The target was a thioredoxin domain-containing protein from Paenibacillus: MREVSEQEVLSLIEQIELGKPFGVLMYTPLCGTCKAAMRMLHVVEAMLPEAELLQLNMNFSPRMVARYQVRSIPGLLLFYGNRRVEPLQVYEMRSVEHLFNIIKDVIR

The starting binder was a nanobody, numbered sequentially along its chain: EVQLVESGGGLVQAGGSLRLSCVASGISISNSVLAWYRQPPGNERDWVATIDDDDLYYADSVKGRFTVSRDNAKNTLYLQMNSLEPEDTATYYCWDADYKIWGQGTLVTVSS

The two are predicted to dock like this:
């Protein structure tokens, strides 16, 4: 997954005319469960090459945390490509198949 | 130079079986997430199967008929295709998700 800054993500959210769905994994570097989620999403990227999945360090993301009330890490925010629709927030990283189906439904 | 080379495609009758191979050179596949895709004539590439270590994932259309595997000693990814149907006719590609590399493809034609 591509590493991004908070400013880059906020810019993507504001680009409503492009209407492209994307996902952002909120993480921290020393989070073991975040590493497991990253491995699962790497497999999902191999199953859904059209999915844009990004990773964002929560420690440098106070605006994102406040705006979306991010409850914990790992936390996956799925944006439908319409800024009037709130992102789907996924905190249960149950399996690759579970994440694949959730992400597929958002981006398709 | 890093390459993936598919082989084992050909003409087979419906109900038949075929095994595809994808040989990697210039890299080791042992730690990669690897996938098979297929492109039916005149259509876009569709995901078929993915292998991550010992974890196997399949598209619904091939579950129970296709098996993905690898041999790390031979640096080779396999796709065993059983109970082939005419709808399985496509060019089959291997994909290394870590190195972001496609093979050149091998054509599979399933006749009725």
């Amino acid at each position: 997954m591509r590493e991004v800054s908070e400013q880059e993500v906020l810019s993507l959210i504001e680009q409503i005319e492009l209407g492209k769905p994307f996902g952002v994994l909120m993480y921290t570097p020393l989070c073991g469960t975040c590493k497991a989620a990253m491995r699962m999403l790497h497999v999902v990227e191999a199953m859904l090459p059209e999915a844009e999945l990004l990773q964002l360090n929560m420690n440098f993301s106070p605006r994102m945390v406040a705006r979306y009330q991010v409850r914990s890490i790992p936390g996956l925010l799925l944006f439908y490509g319409n800024r009037r629709v709130e992102p789907l927030q996924v905190y249960e990283m149950r399996s690759v198949e579970h994440l694949f189906n959730i992400i597929k439904d958002v981006i398709r | 130079e890093v390459q993936l080379v598919e082989s084992g495609g050909g003409l087979v009758q419906a109900g038949g079986s075929l095994r595809l191979s994808c040989v990697a050179s210039g890299i080791s596949i042992s730690n990669s997430v690897l996938a098979w895709y297929r492109q039916p004539p005149g259509n876009e590439r569709d995901w078929v199967a993915t292998i991550d270590d010992d974890d196997l994932y399949y598209a619904d259309s091939v579950k129970g008929r296709f098996t993905v595997s690898r041999d790390n000693a031979k640096n080779t990814l396999y796709l065993q295709m059983n109970s082939l149907e005419p709808e399985d006719t496509a060019t089959y590609y291997c994909w290394d998700a870590d190195y972001k590399i496609w093979g050149q493809g091998t054509l599979v034609t399933v006749s009725s």

All structures and effects on binding were computed, not measured, and reflect how a structure prediction model judged the interface.

The first candidate carried two mutations in the binder's CDR2, tyrosine in place of Asp52 and asparagine in place of Tyr57. Predicted affinity decreased sharply. In the parent sequence, Asp52 had rested against target Val43, while Tyr57 had spanned target Val43, Met47, Val96 and Glu97. The candidate could not be placed on the target with confidence. Losing an aromatic ring from a largely nonpolar patch was a plausible cause, but the two mutations could not be judged separately.

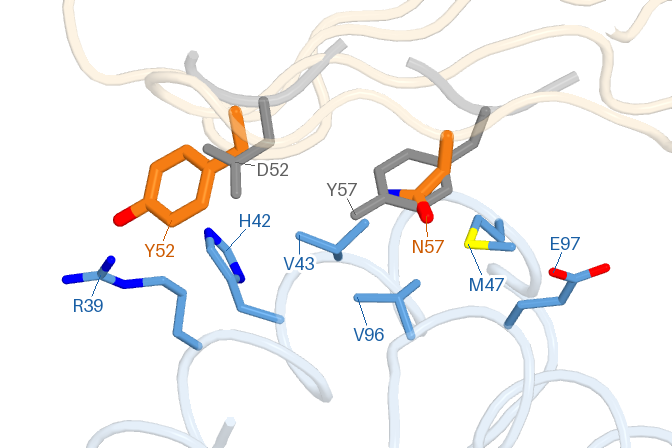
Tyrosine in place of Asp52 and asparagine in place of Tyr57, with old side chains gray, new ones orange, and target Arg39, His42, Val43, Met47, Val96 and Glu97 blue. In every panel, a dashed line is a polar contact in that particular model; a bond that most other predictions lack is treated as absent in the text.

With threonine in place of Tyr57 as its only mutation, the binder was predicted to bind much more weakly. No reliable binding arrangement emerged. Threonine kept a hydroxyl group, but its short, branched side chain probably could not bridge from target Val43 and Met47 to Val96 and Glu97 as the ring had.

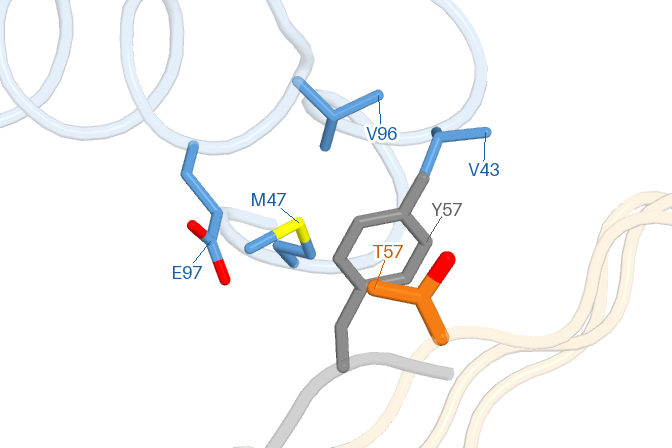
Threonine in place of Tyr57, beside target Val43, Met47, Val96 and Glu97.

Lysine in place of Ala35 in CDR1, together with leucine in place of Tyr57, was predicted to be very harmful. Ala35 had only grazed target Ala46, and the mutated binder had no dependable position on the target. A long, charged lysine may have been hard to accommodate where a methyl group had sat, although the loss of the tyrosine could have been enough by itself.

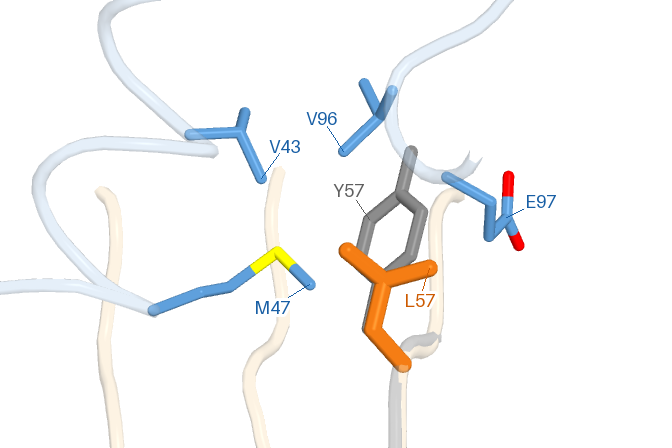
Leucine in place of Tyr57, with the candidate laid onto the parent's pose near target Val43, Met47, Val96 and Glu97.

Leucine in place of Thr50, in CDR2, decreased predicted affinity. The threonine had made only glancing contact with target Val43, Ala46 and Met47, whereas leucine packed against Val43 and Ala46. Closer nonpolar contact therefore brought no benefit, which suggested that the small size or the hydroxyl of threonine suited this spot better.

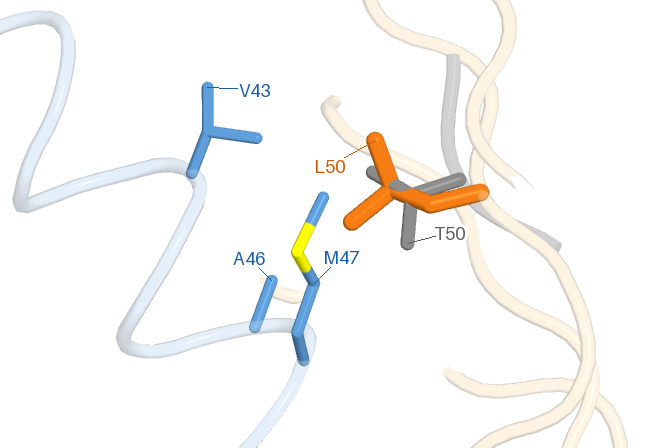
Leucine in place of Thr50, with target Val43, Ala46 and Met47.

A candidate with proline in place of Val33, in CDR1, was predicted to bind far more weakly. Valine had lain against target His42 and Val43, and with proline the complex became too uncertain to assign contacts. Although similar in size, proline restricts the backbone and lacks an amide hydrogen, so it may have distorted this part of the binding surface.

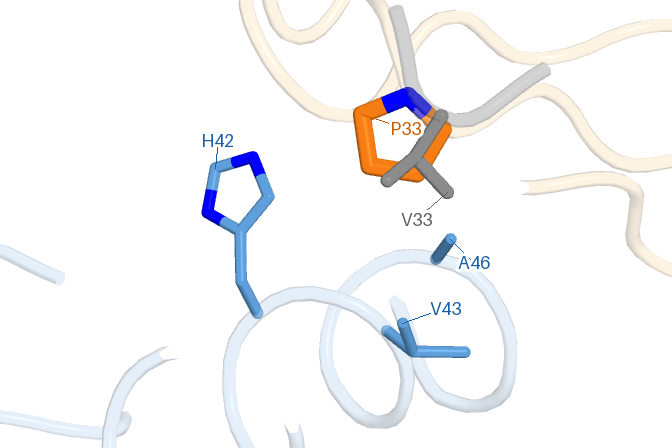
Proline in place of Val33, near target His42, Val43 and Ala46.

Methionine in place of Tyr57 brought a large decrease in predicted affinity. The tyrosine's packing across target Val43, Met47, Val96 and Glu97 gave way to an unresolved interface. Since methionine is long and hydrophobic, those properties alone appeared insufficient, and the broad, rigid face of the ring probably mattered.

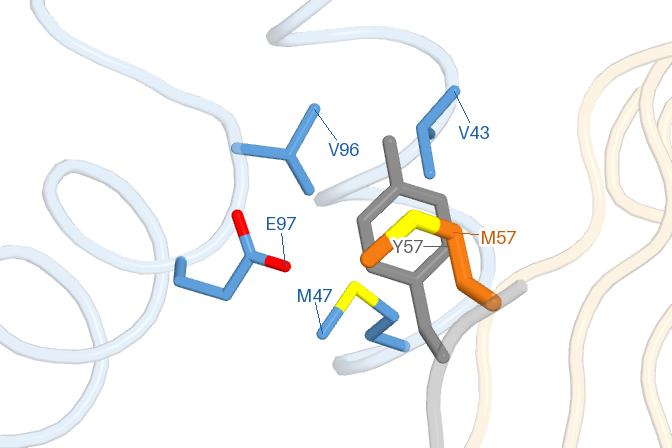
Methionine in place of Tyr57, with target Val43, Met47, Val96 and Glu97.

In CDR3, glutamine in place of the binder's Ala97 was predicted to be helpful. Alanine had reached only target Ala46, while glutamine kept that contact and extended to His42 and Glu45 on the same helix. The longer side chain seemed to cover more of the helix while offering a polar end compatible with those two neighbors, although the modelled contacts were packing rather than hydrogen bonds. This candidate became the parent sequence.

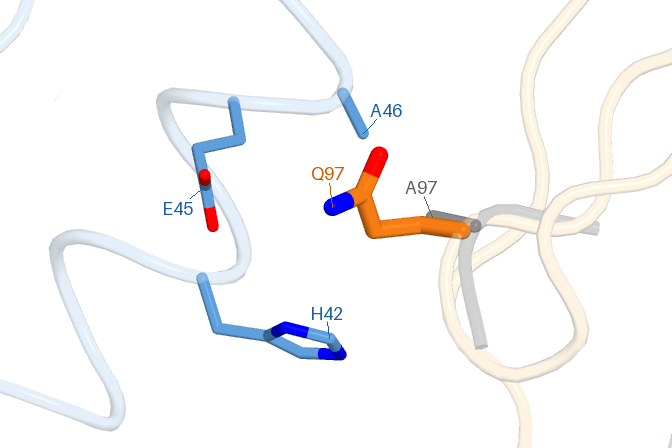
Glutamine in place of Ala97, beside target His42, Glu45 and Ala46.

At the adjacent binder position, proline in place of Asp98 was predicted to be strongly harmful. The aspartate had formed a hydrogen bond to target His42, and the proline candidate found no convincing placement. Proline's side chain could not supply that bond, and its constrained backbone may also have bent CDR3 away from the helix.

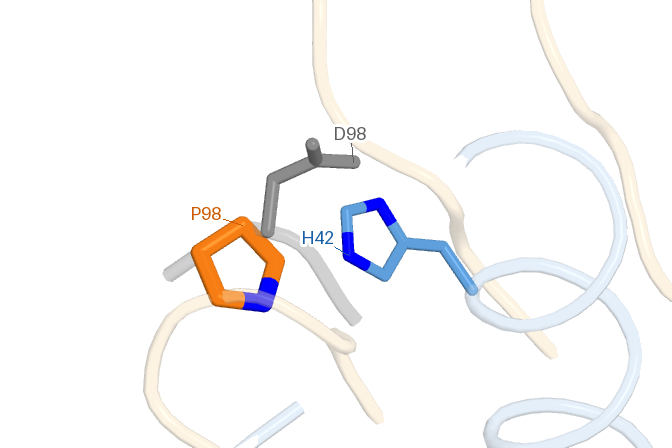
Proline in place of Asp98, with target His42.

Leucine in place of Tyr57, now without an accompanying mutation, lowered predicted affinity steeply. No trustworthy interface replaced the ring's contacts with target Val43, Met47, Val96 and Glu97. Leucine was thus damaging even without lysine at binder position 35 and, like methionine, seemed a poor substitute for a flat aromatic surface.

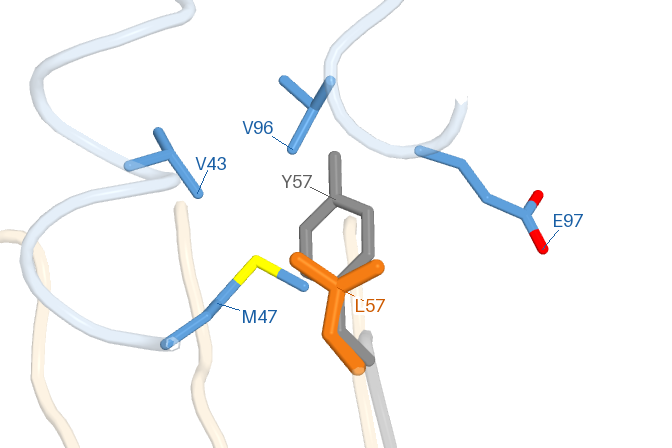
Leucine in place of Tyr57, near target Val43, Met47, Val96 and Glu97.

The next candidate combined asparagine in place of Asp55 with threonine in place of Leu56, and it was predicted to bind more tightly. Neither CDR2 position touched the target consistently before or after, so direct contacts did not explain the gain. Removing a negative charge and a hydrophobic side chain just ahead of the binder's Tyr57 may have influenced the loop, but neither mutation could be credited alone. Both joined Gln97 in the parent sequence.

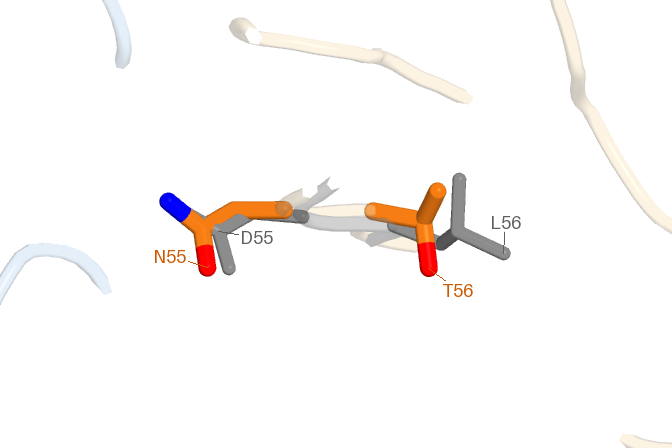
Asparagine in place of Asp55 and threonine in place of Leu56, with no target residue close enough to draw.

Tyrosine in place of Val33 and isoleucine in place of Tyr57 together caused predicted affinity to fall a long way. The original residues had both leaned on target Val43, and the candidate could not be docked reliably. A bulky ring at binder position 33 might have crowded the helix, but the outcome also matched every earlier loss of Tyr57.

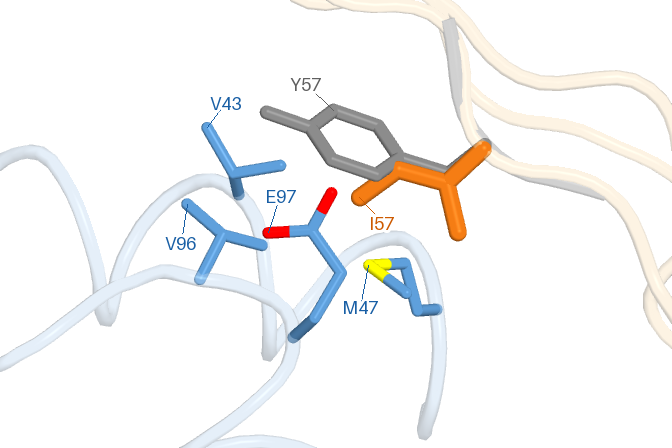
Isoleucine in place of Tyr57, with the candidate laid onto the parent's pose beside target Val43, Met47, Val96 and Glu97.

Arginine in place of Tyr99, in CDR3, was predicted to be harmless but offered no clear gain. Neither side chain made lasting contact with the target, which probably explained why an aromatic residue could be exchanged for a charged one right beside the binder's Asp98. The parent sequence kept its tyrosine.

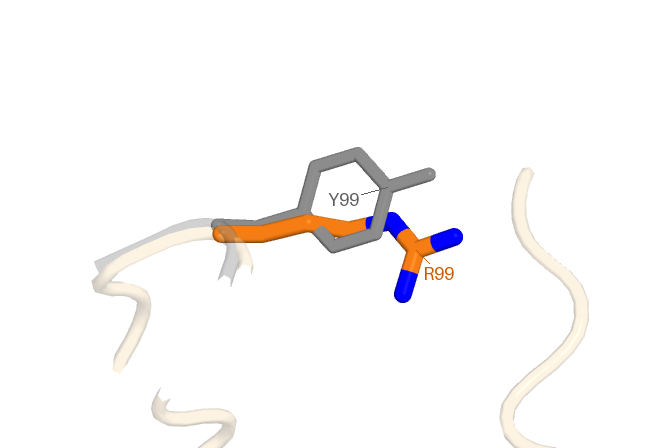
Arginine in place of Tyr99, with no target residue near enough to show.

With threonine in place of Ser28 and glycine in place of Asn31, predicted affinity stayed about the same. Both mutations lay in CDR1. Position 28 had no regular contact with the target in either form, and Gly31 gained only a faint touch on target Arg39, apparently too little to matter. Neither mutation was carried forward.

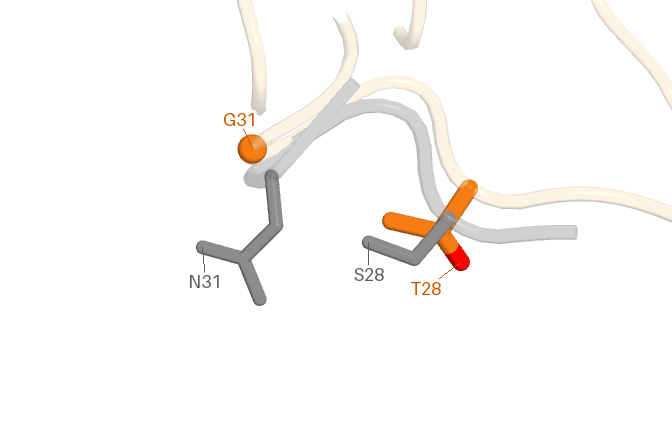
Threonine in place of Ser28 and glycine in place of Asn31, with no target residue within drawing range.

A binder with glutamate in place of Val33 and serine in place of Thr50 was predicted to bind much more weakly. It also sat differently on the target. Glu33 packed against target His42 and hydrogen-bonded to it, but lost valine's contact with Val43. In the parent sequence as now modelled, Thr50 had bonded to the backbone of target Ala46 and packed against Met47, whereas Ser50 merely brushed Val43. The new hydrogen bond evidently did not make up for these losses, though each mutation's share remained unknown.

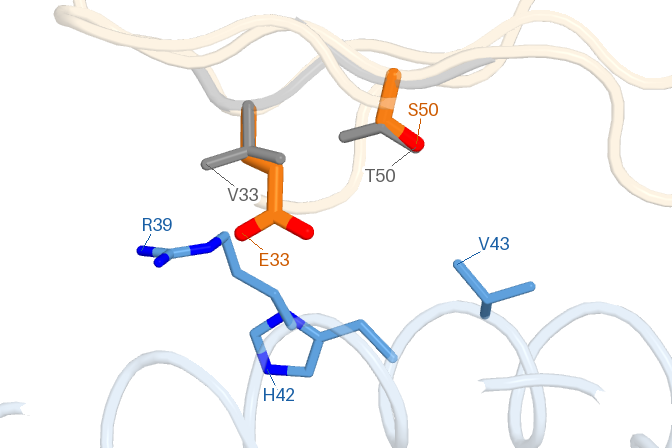
Glutamate in place of Val33 and serine in place of Thr50, with the old binder laid onto the new pose near target Arg39, His42 and Val43.

Leucine in place of the binder's Gln97 was predicted to be very harmful. Glutamine had lain across target His42, Glu45 and Ala46, but leucine left the binding mode in doubt. Its branched, nonpolar end probably suited the histidine and glutamate poorly, suggesting that glutamine's advantage over alanine involved more than added bulk.

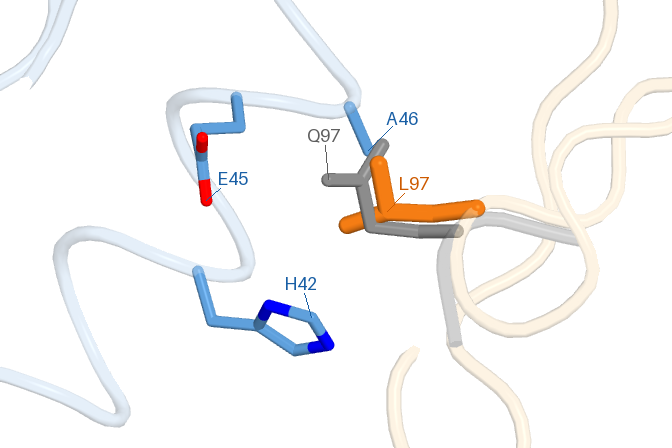
Leucine in place of Gln97, with target His42, Glu45 and Ala46.

Pairing serine in place of Asp52 with lysine in place of Tyr57 greatly decreased predicted affinity. Both original residues had contacted target Val43, and no credible complex was obtained without them. Lysine might in principle have paired with target Glu97, but it would also have brought a charge to the nonpolar patch of Val43, Met47 and Val96. The effect of the serine was not isolated.

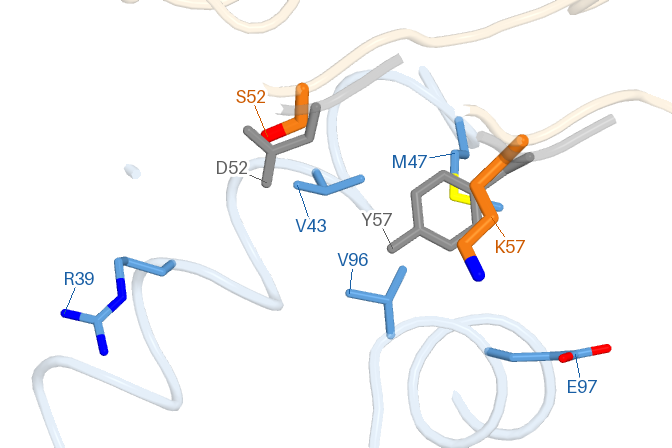
Serine in place of Asp52 and lysine in place of Tyr57, with target Arg39, Val43, Met47, Val96 and Glu97.

Leucine in place of Ile29 left predicted affinity essentially unchanged. This conservative CDR1 mutation kept the side chain's size and hydrophobicity, and neither residue engaged the target steadily. The parent sequence retained isoleucine.

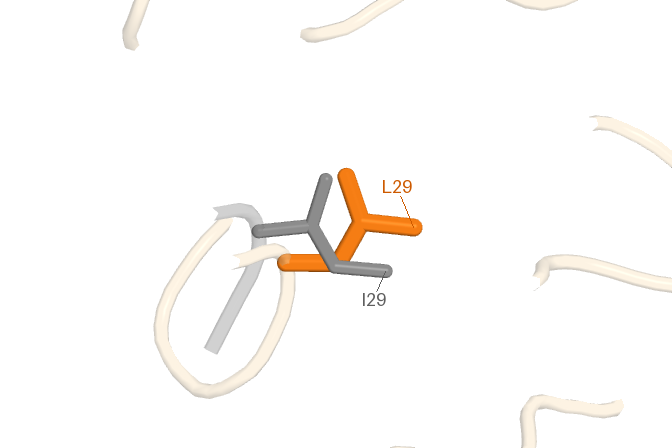
Leucine in place of Ile29, with no target residue close enough to appear.

With tyrosine in place of Gln97, the binder was predicted to bind far more weakly. The glutamine's contacts with target His42, Glu45 and Ala46 gave way to no well-defined arrangement. A large, rigid ring may not have fitted along this part of the helix. Taken with the leucine result, this pointed to a preference for a slender, flexible, polar side chain.

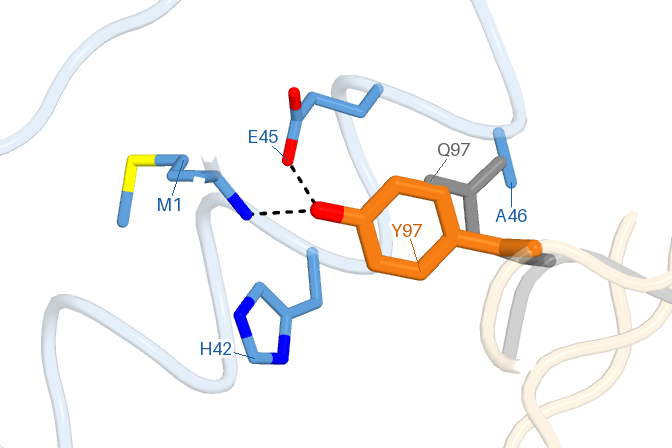
Tyrosine in place of Gln97, with target Met1, His42, Glu45 and Ala46.

Phenylalanine in place of Asp52 was predicted to be harmful, though less so than the earlier double mutations involving this position. The ring kept the contact with target Val43 and added packing against Arg39. That extra contact may have been outweighed by the ring's bulk or by the loss of a negative charge near the arginine, although no salt bridge had been modelled for the aspartate. The mutation was not kept.

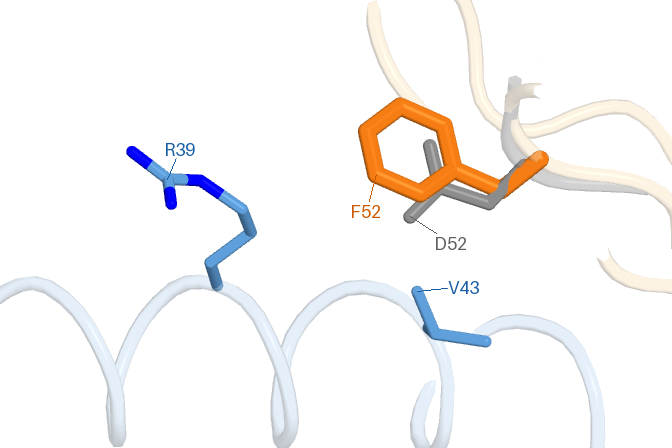
Phenylalanine in place of Asp52, beside target Arg39 and Val43.

The best design overall carried asparagine in place of Asp55, threonine in place of Leu56 and glutamine in place of Ala97. It was predicted to bind much more tightly than the starting nanobody, with moderate confidence in the modelled interface.

Its sequence was: EVQLVESGGGLVQAGGSLRLSCVASGISISNSVLAWYRQPPGNERDWVATIDDDNTYYADSVKGRFTVSRDNAKNTLYLQMNSLEPEDTATYYCWDQDYKIWGQGTLVTVSS

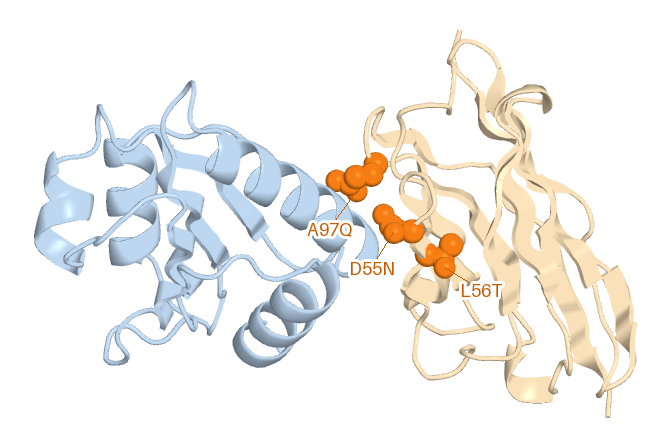
The whole final complex, with the target pale blue, the binder pale orange and the side chains that differ from the start as orange spheres.

Overall, the predictions favored a binder that covered the nonpolar face of the target helix at Val43, Ala46 and Met47 and met its His42 and Glu45 edge with polar side chains. The best-supported preference was for tyrosine at binder position 57, bridging from that helix to target Val96 and Glu97. Threonine, methionine and leucine each greatly weakened predicted binding there, and no other aromatic residue was tried. In CDR3, the predictions favored glutamine at position 97 over alanine, leucine or tyrosine, with Asp98 beside it to hydrogen-bond to target His42.

Around those positions, compact binder residues fared best: Val33 against target His42 and Val43, Thr50 bonded to the backbone of target Ala46, and Asp52 against target Val43. The framework contributed too, with Tyr37 bonding to the backbone of target Ala46 and resting on Pro49, and Trp47 lying against target Met47, though neither was tested by mutation.

The predictions argued against proline at binder positions 33 and 98, and against larger hydrophobic residues at 50 and 52, even when they added contact. Binder positions 28, 29, 31 and 99 tolerated the mutations tried without benefit, while Asn55 and Thr56 were favored as a pair despite making no steady contact with the target.